The starting design is an antibody Fv that lies across a largely helical face of a YlxR domain-containing protein from Mycoplasmatota. All structures are computer models, and the effects on binding are predicted from them rather than measured.

Target sequence: MNEKNNYSRKCVVTNKIFPIDELIRFDYNKIENKVTLDLEKNKKGRGCYLLNNQELWTIFFSKKCLNRSFKTNLSSKDYEVLYKELEEVLWRKKQTE

Starting design: VH: QVQLVQSGAEVKKPGSSVKVSCKASGGTFSNSPVSWVRQAPGQGLEWMGWILPGYDYENYAQKFQGRVIITADESSNTAYMELNSLKSEDTAVYYCAKSSEVRISGSKYRLKYGFSIWGQGTMVTVSS VL: DIVLTQTPLSLPVSLGDQASISCRSSQSVFELFGTEFVHWYLQKPGQSPKLLIYKVSNRESGVPDRFSGSGSGTDFTLKISRVEAEDLGVYFCSQKDEDMRSTFGAGTKLELK

Co-folded model of the target and the binder:
């Protein structure tokens, strides 16, 4: 049984609280030392959240916010993979409006 | 297409404050920063700061830190720039500006990041 | 802050001339995965600035193909292959940094000889 909750989390860039449906979740699997984009918000690792706004993404990626949040050393290539994956998702955002 | 319409010209005395408005129409205002840029007579462009409307998240140029307050009222689709402790050198045209998106293909959009949408400008004159 | 230095500050031309405007930054501009955030604007007398080129080399909609932008790192160039009367005015380069803060060059006035 999966129960959906209407909850809020802190955006790592702004340090302000937003409803979960306005946020992008990144998941950290500590055992595999792997960060993935969690579009379904159902992965079980530690979460880091980013407001879904393209201009904040440049801040997020340039400052390597995941490294601090997850206490790990992701490479620039790791970030580039996540960024390209995120760009693919975002350009479909206007379809829901 | 989004249009930005600014409040009218103002004449101010030194030491006073001015608050310029910038209203968006014909499009989405929120989730995209609004920047303020000024231009003194015969001079170049000077970026002052931005706000992300609806989230009270803003960033100011260091030169204006402590004197400028940028706010937004999402319900009225309007951003504001307030400049305090005015001096004669603050005489300028004040613009609001924002980036728009470009269509890549089908439903794919990317931000331009350049200021593609500008208000008409608001002349603020500071004189005794 | 990054300082953008434009040269020349004044560029007198005859209609039909090729024009070239340089924008040099005090340090490498912000770059994210191969993308640099350098833009060019034209301001005609009494008007708001108008975006011409975004992200170094992309023409804004409605901008004629006689305008082209190029460069990387610290050196950026705007070229006009054949100047027309509607191209006269002041050209500004700008950059946007990792905090989405902007700086502008001082401008280049394109004017008739």
């Amino acid at each position: 049984m999966n129960e959906k909750n209407n909850y809020s989390r802190k955006c790592v860039v702004t340090n302000k609280i937003f409803p979960i449906d306005e946020l992008i979740r990144f998941d950290y699997n500590k055992i595999e030392n792997k960060v993935t984009l969690d579009l379904e918000k159902n992965k079980k690792g530690r979460g880091c959240y980013l407001l879904n706004n393209q201009e904040l993404w440049t801040i997020f990626f340039s400052k390597k916010c995941l490294n601090r949040s997850f206490k790990t050393n992701l490479s620039s290539k790791d970030y580039e993979v996540l960024y390209k994956e995120l760009e693919e998702v975002l350009w479909r955002k206007k379809q829901t409006e | 297409q989004v249009q930005l319409v600014q409040s009218g010209a103002e004449v101010k005395k030194p030491g006073s404050s001015v608050k310029v408005s910038c209203k968006a129409s014909g499009g989405t205002f929120s989730n995209s920063p609004v920047s303020w840029v000024r231009q003194a007579p015969g001079q170049g462009l000077e970026w002052m700061g931005w706000i992300l409307p609806g989230y009270d998240y803003e960033n100011y140029a260091q030169k204006f830190q402590g004197r400028v307050i940028i706010t937004a009222d999402e319900s009225s689709n309007t951003a504001y720039m307030e400049l305090n402790s005015l001096k004669s050198e603050d005489t300028a045209v004040y613009y609001c500006a924002k980036s728009s998106e470009v269509r890549i293909s089908g439903s794919k959009y990317r931000l331009k990041y350049g200021f593609s949408i500008w208000g008409q400008g608001t002349m603020v004159t500071v004189s005794s | 802050d990054i300082v953008l230095t434009q040269t020349p500050l004044s560029l007198p031309v005859s209609l039909g001339d090729q024009a070239s405007i340089s924008c040099r930054s005090s340090q490498s501009v912000f770059e994210l995965f191969g993308t640099e955030f350098v833009h060019w604007y034209l301001q005609k007398p009494g008007q708001s600035p108008k975006l011409l080129i975004y992200k170094v080399s992309n023409r804004e909609s409605g901008v004629p193909d006689r305008f082209s932008g190029s460069g990387s790192g610290t050196d950026f160039t705007l070229k006009i292959s054949r100047v027309e009367a509607e191209d006269l005015g002041v050209y500004f380069c700008s950059q946007k940094d990792e905090d989405m803060r902007s700086t502008f060059g001082a401008g280049t006035k394109l004017e008739l000889k």

Numbering is sequential along each chain and follows no antibody scheme. Heavy-chain Y55 rests on target F18 and L51, and heavy-chain Y57 on target V13, T14 and L56. CDR-H3 reaches from target Q54 and E55 to E87 and W91. The light chain gathers around target T58, with light-chain F33 against target F61, Y79, E80 and Y83. Each variant is built on the best design so far, called the reference.

Following heavy-chain E101→T / light-chain F37→S, the Fv is predicted to bind more weakly. Heavy-chain residue 101 only grazes target Q54 in either form. Serine gives up the phenylalanine's packing on target T58, and heavy-chain Y113 leaves target E55, suggesting a looser fit over this helix.

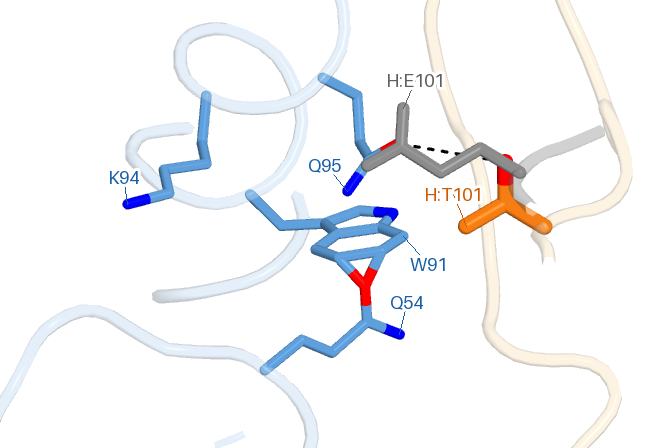
Heavy-chain E101→T near target Q54, W91 and K94, with the old side chain gray, the new one orange and target residues blue. The close-ups each come from a single predicted structure, whose polar contacts are dashed; the text counts only contacts that most of the models share.

When heavy-chain Y57→F / S107→R is modeled, the complex is stabilized, and this variant becomes the reference. Phenylalanine keeps the tyrosine's contacts and adds target I59, so this mostly nonpolar patch may prefer a ring without a hydroxyl. The arginine merely brushes target R92, as serine did W91, but its contribution cannot be separated.

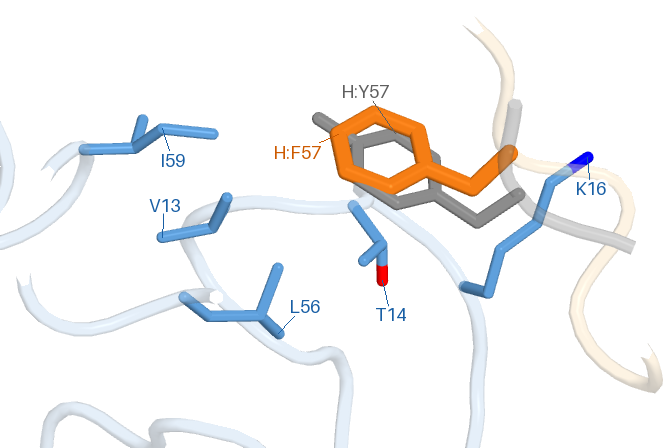
Heavy-chain Y57→F beside target V13, T14, L56 and I59.

Against the reference, heavy-chain F57→Y / R110→Y is predicted to be worse. The restored tyrosine misses target V13 and I59. Heavy-chain Y110 still lies against target E87 but lacks the arginine's salt bridge and its hydrogen bond to the backbone. Either loss could contribute.

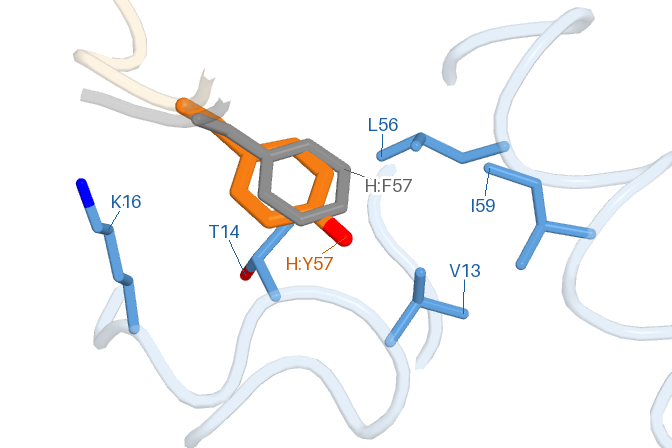
Heavy-chain F57→Y beside target V13, T14, L56 and I59.

The heavy-chain F57→D / light-chain F33→N variant is expected to associate far less readily. It cannot be placed reliably, so its contacts are unknown. Small polar side chains are presumably poor substitutes for the rings that covered the hydrophobic patches around target L56 and F61.

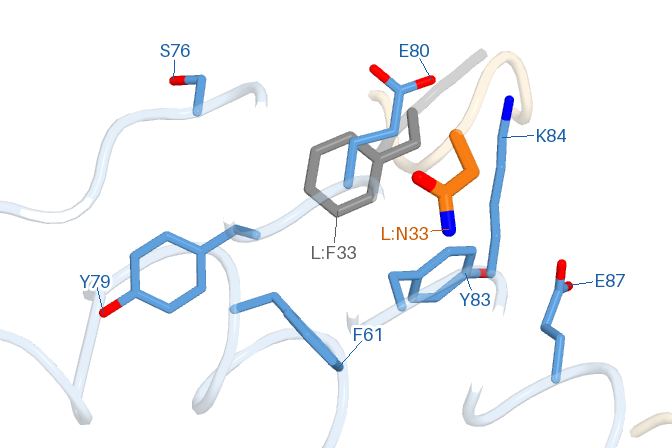
Light-chain F33→N, laid onto the reference pose, near target F61, Y79 and Y83.

Following heavy-chain L111→Y / light-chain F33→N, predicted binding is much weaker. Tyrosine preserves the leucine's contacts with target Q54 and E55. Asparagine retains target Y83 but loses F61, Y79 and E80, making the uncovered aromatic cluster the likelier cause.

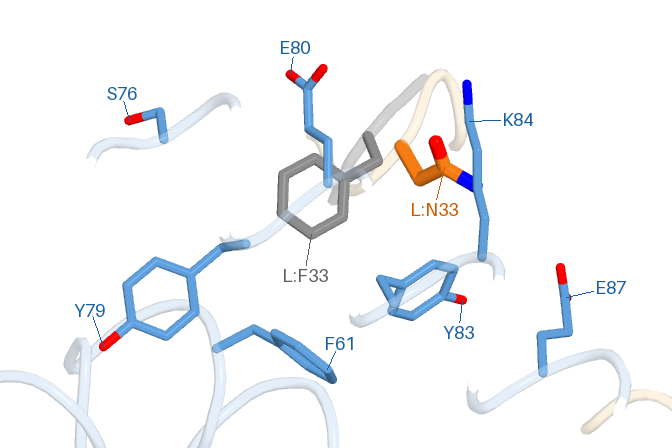
Light-chain F33→N near target F61, Y79, E80 and Y83.

When heavy-chain Y109→N / Y113→V / light-chain D97→F is modeled, the complex is destabilized. Both heavy-chain positions lose hydrogen bonds to target Q54, along with their respective packing on target R92 and T58. The aspartate only skimmed target T58, and its replacement finds no lasting partner. The salt bridge from light-chain D99 to target K63 also disappears.

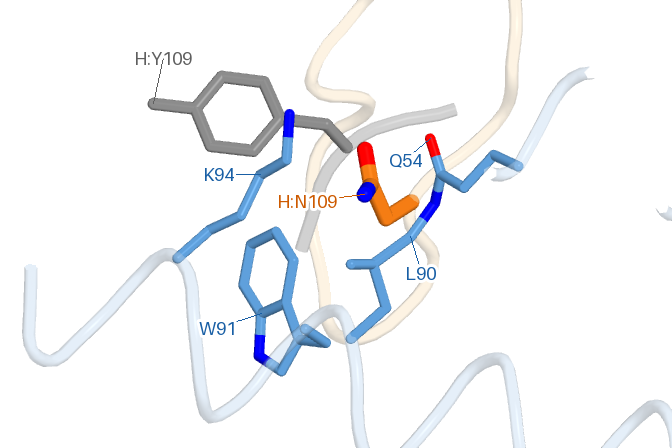
Heavy-chain Y109→N near target Q54, W91 and K94, with the reference laid onto the new pose.

Relative to the reference, heavy-chain R107→S / light-chain L32→M is computed to be worse. Serine now rests on target W91, and methionine covers target T58 and Y83 as leucine did. Light-chain F37 slips off target T58, but contacts at the swapped positions do not explain the decline.

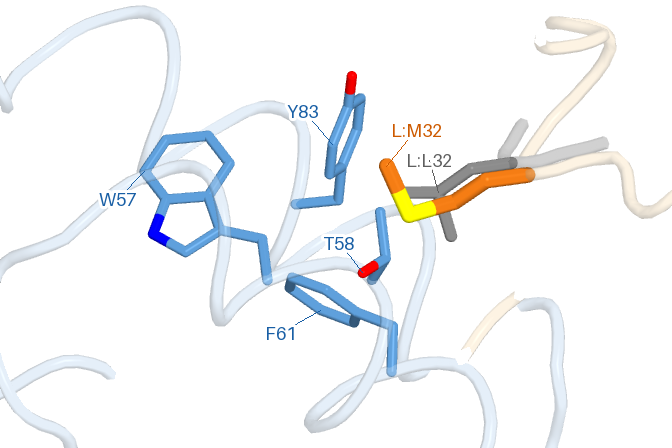
Light-chain L32→M beside target W57, T58, F61 and Y83.

The heavy-chain L111→Y / light-chain F30→L variant is expected to associate about as readily as the reference, which is retained. Tyrosine adds a hydrogen bond to target E55, while the smaller light-chain leucine largely withdraws from target T58 and S62. The gain and loss may offset each other.

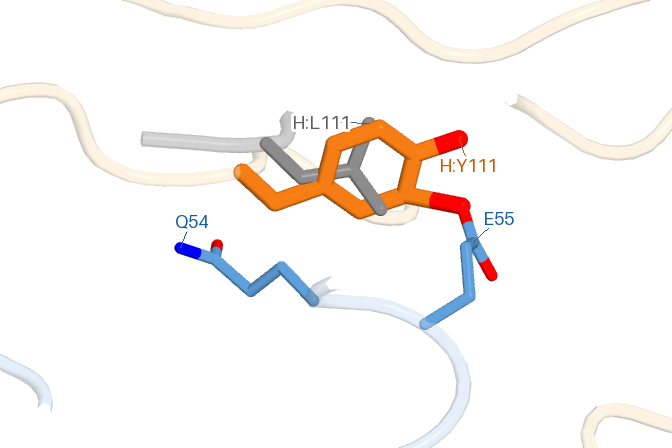
Heavy-chain L111→Y beside target Q54 and E55.

Following heavy-chain F57→H / light-chain M100→L, the Fv is predicted to bind less tightly. Leucine extends the methionine's packing from target E55 to T58 and I59. The more polar histidine, however, loses hold of the patch around target V13 and L56, which probably outweighs that gain.

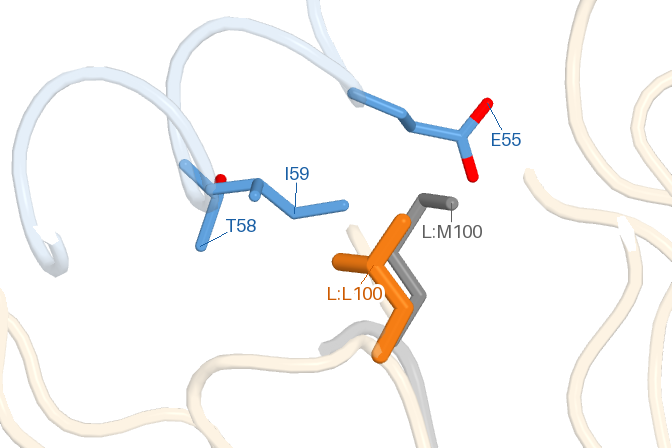
Light-chain M100→L beside target E55, T58 and I59.

When heavy-chain R107→N / R110→L is modeled, the complex is essentially unaffected, and the reference stands. Asparagine, like the arginine before it, only skims the target. Leucine surrenders the salt bridge and hydrogen bond to target E87, which suggests that these are dispensable.

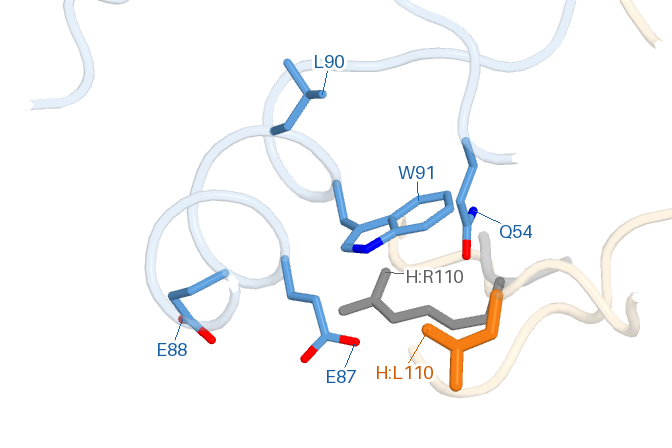
Heavy-chain R110→L near target Q54, E87 and W91.

Against the reference, heavy-chain K108→Y / light-chain L32→D is predicted to be far worse. No reliable binding arrangement emerges. The swaps remove a lysine paired with target E88 and a leucine lying on target T58 and Y83. Burying a carboxylate in the leucine's place would plausibly be costly.

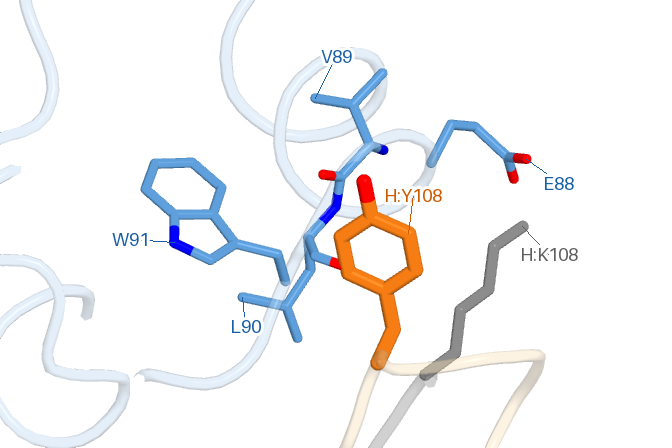
Heavy-chain K108→Y, laid onto the reference pose, near target E88 and W91.

The heavy-chain F57→N / light-chain E98→R variant is expected to associate much less readily. Of the phenylalanine's partners, asparagine keeps only target T14. Light-chain residue 98 loses its backbone hydrogen bonds to target T58 and I59, and its new positive charge may sit poorly near target K63.

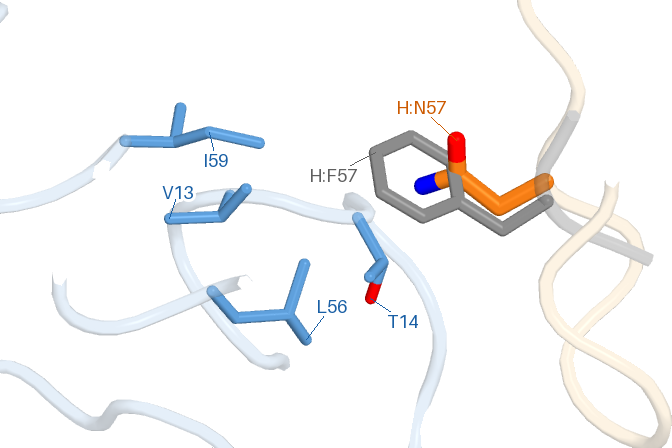
Heavy-chain F57→N beside target V13, T14, L56 and I59.

Following heavy-chain R107→S / L111→Y / light-chain L32→V, predicted binding is far weaker. Serine remains peripheral, tyrosine again adds a hydrogen bond to target E55, and valine keeps target T58 and Y83. Light-chain E98 loses its backbone bond to target T58, but the contacts do not account for so large a drop.

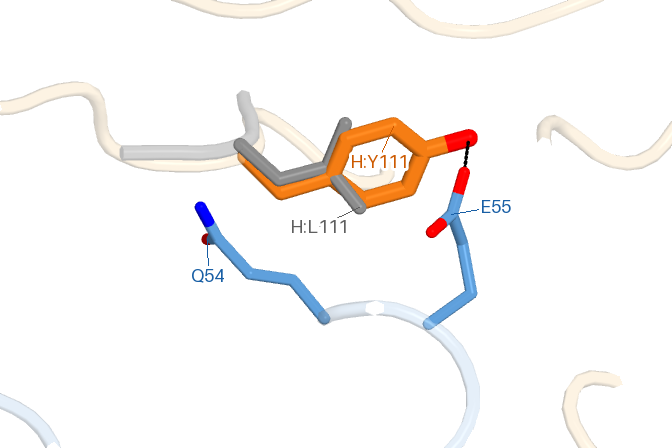
Heavy-chain L111→Y with target Q54 and E55.

When heavy-chain R107→Y / light-chain F33→Y is modeled, the complex is less stable. Heavy-chain residue 107 stays at the margin, and light-chain Y33 meets the same residues as phenylalanine. Its hydroxyl may be unwelcome in the aromatic cluster, although light-chain F37 and E98 also lose contacts with target T58.

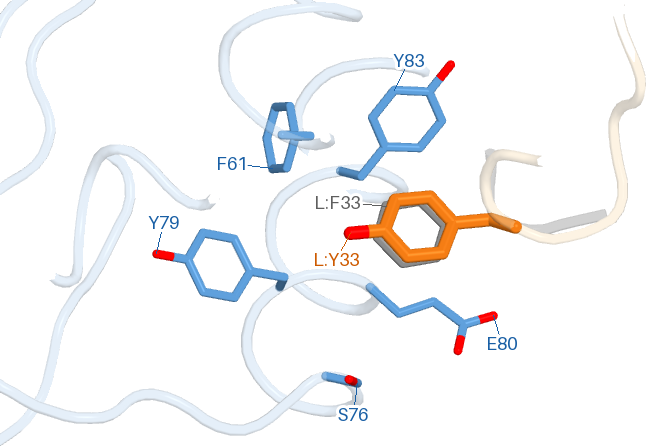
Light-chain F33→Y beside target F61, Y79, E80 and Y83.

Compared with the reference, heavy-chain Y55→K / R110→N / light-chain D99→W is predicted to be better, and all three swaps are carried forward. Lysine's long aliphatic stem preserves the packing on target F18 and L51 while its amine pairs with target E22. Asparagine replaces the arginine's salt bridge with hydrogen bonds to target Q54 and E87. Tryptophan trades a salt bridge to target K63 for packing on I59 and K63, and light-chain E98 takes over the charge pairing. Heavy-chain D56 and E101 gain salt bridges to target K16 and K94, respectively, so the benefit may be widely shared.

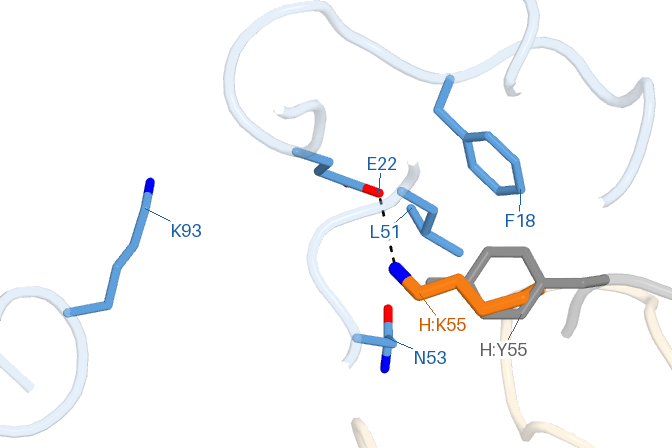
Heavy-chain Y55→K beside target F18, E22 and L51.

The heavy-chain P33→I / light-chain L32→Y variant is expected to associate more readily and becomes the reference. Isoleucine stays against target E55 and adds a backbone hydrogen bond to it, plausibly through the amide hydrogen that proline lacks. Where leucine lay on target T58 and F61, the larger tyrosine also reaches the rings of target W57 and Y83.

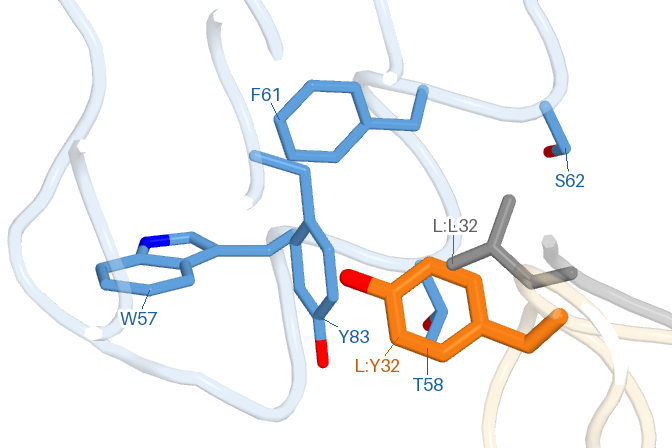
Light-chain L32→Y beside target W57, T58, F61 and Y83.

Following heavy-chain N31→H / E101→Q / Y109→R, predicted binding is about as strong as before, and the reference is kept. Histidine retains the backbone bond to target N53 but loses the bond to N52. Glutamine gives up polar links to target Q54 and K94, and arginine rests on target W91 as tyrosine did. A regained backbone bond from heavy-chain L111 to target Q54 may partly compensate.

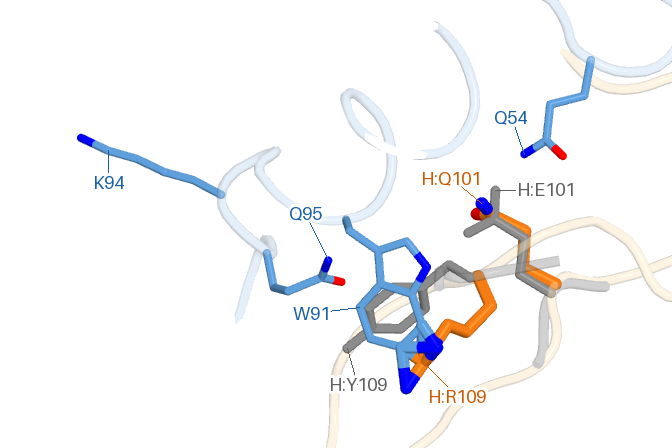
Heavy-chain E101→Q / Y109→R near target Q54, W91 and K94.

When heavy-chain K55→Y / light-chain Y32→L / W99→D is modeled, the complex is destabilized. These returns to the starting residues remove the salt bridge to target E22 and leave light-chain residue 32 touching only target T58. Aspartate pairs with target K63 again at the expense of packing on target I59, apparently without making up the losses.

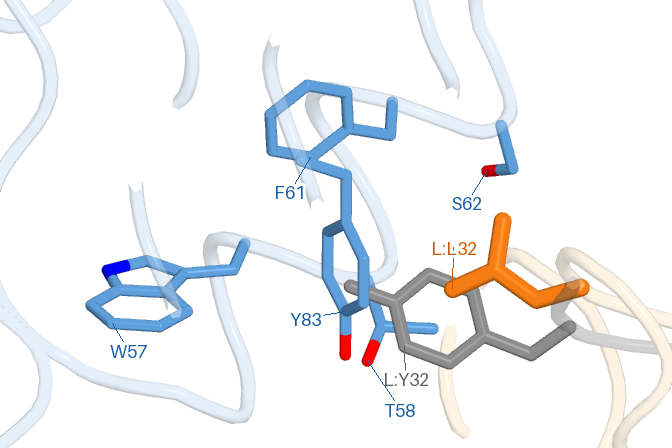
Light-chain Y32→L beside target W57, T58, F61 and Y83.

The best design overall carries heavy-chain P33→I / Y55→K / Y57→F / S107→R / R110→N and light-chain L32→Y / D99→W. It is predicted to bind far better than the starting design, and its interface is modeled with confidence.

Final design: VH: QVQLVQSGAEVKKPGSSVKVSCKASGGTFSNSIVSWVRQAPGQGLEWMGWILPGKDFENYAQKFQGRVIITADESSNTAYMELNSLKSEDTAVYYCAKSSEVRISGRKYNLKYGFSIWGQGTMVTVSS VL: DIVLTQTPLSLPVSLGDQASISCRSSQSVFEYFGTEFVHWYLQKPGQSPKLLIYKVSNRESGVPDRFSGSGSGTDFTLKISRVEAEDLGVYFCSQKDEWMRSTFGAGTKLELK

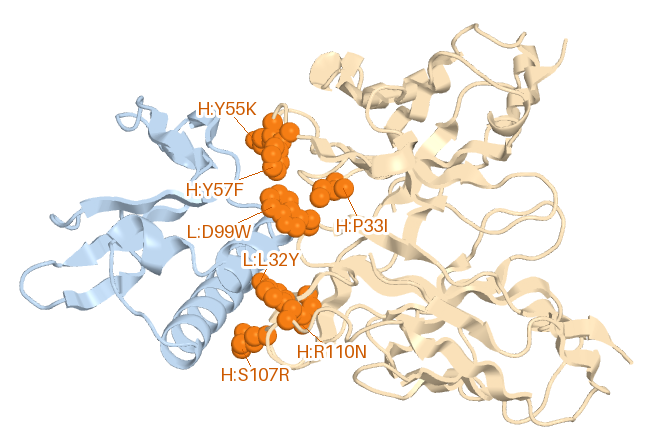
The whole final complex, with the target pale blue, the binder pale orange and side chains that differ from the start as orange spheres.

Because the swaps always come in groups, preferences at single positions are inferences. The predictions chiefly favor aromatic side chains over two hydrophobic surfaces: light-chain Y32 and F33 on target W57, F61, Y79 and Y83, and heavy-chain F57 by target T14 and L56. Along the target helix from Q54 to K63, they favor bulky residues such as heavy-chain Y113 and light-chain F37 and W99, with backbone hydrogen bonds from heavy-chain I33 and light-chain E98. Heavy-chain position 55 appears to suit a long, positively charged side chain that can both cover target F18 and reach target E22, whereas a salt bridge to target E87 seems optional. The predictions argue against small or polar replacements for heavy-chain F57 and light-chain F33, even an added hydroxyl, against a short or acidic residue at light-chain position 32, and against returning heavy-chain position 107 to serine.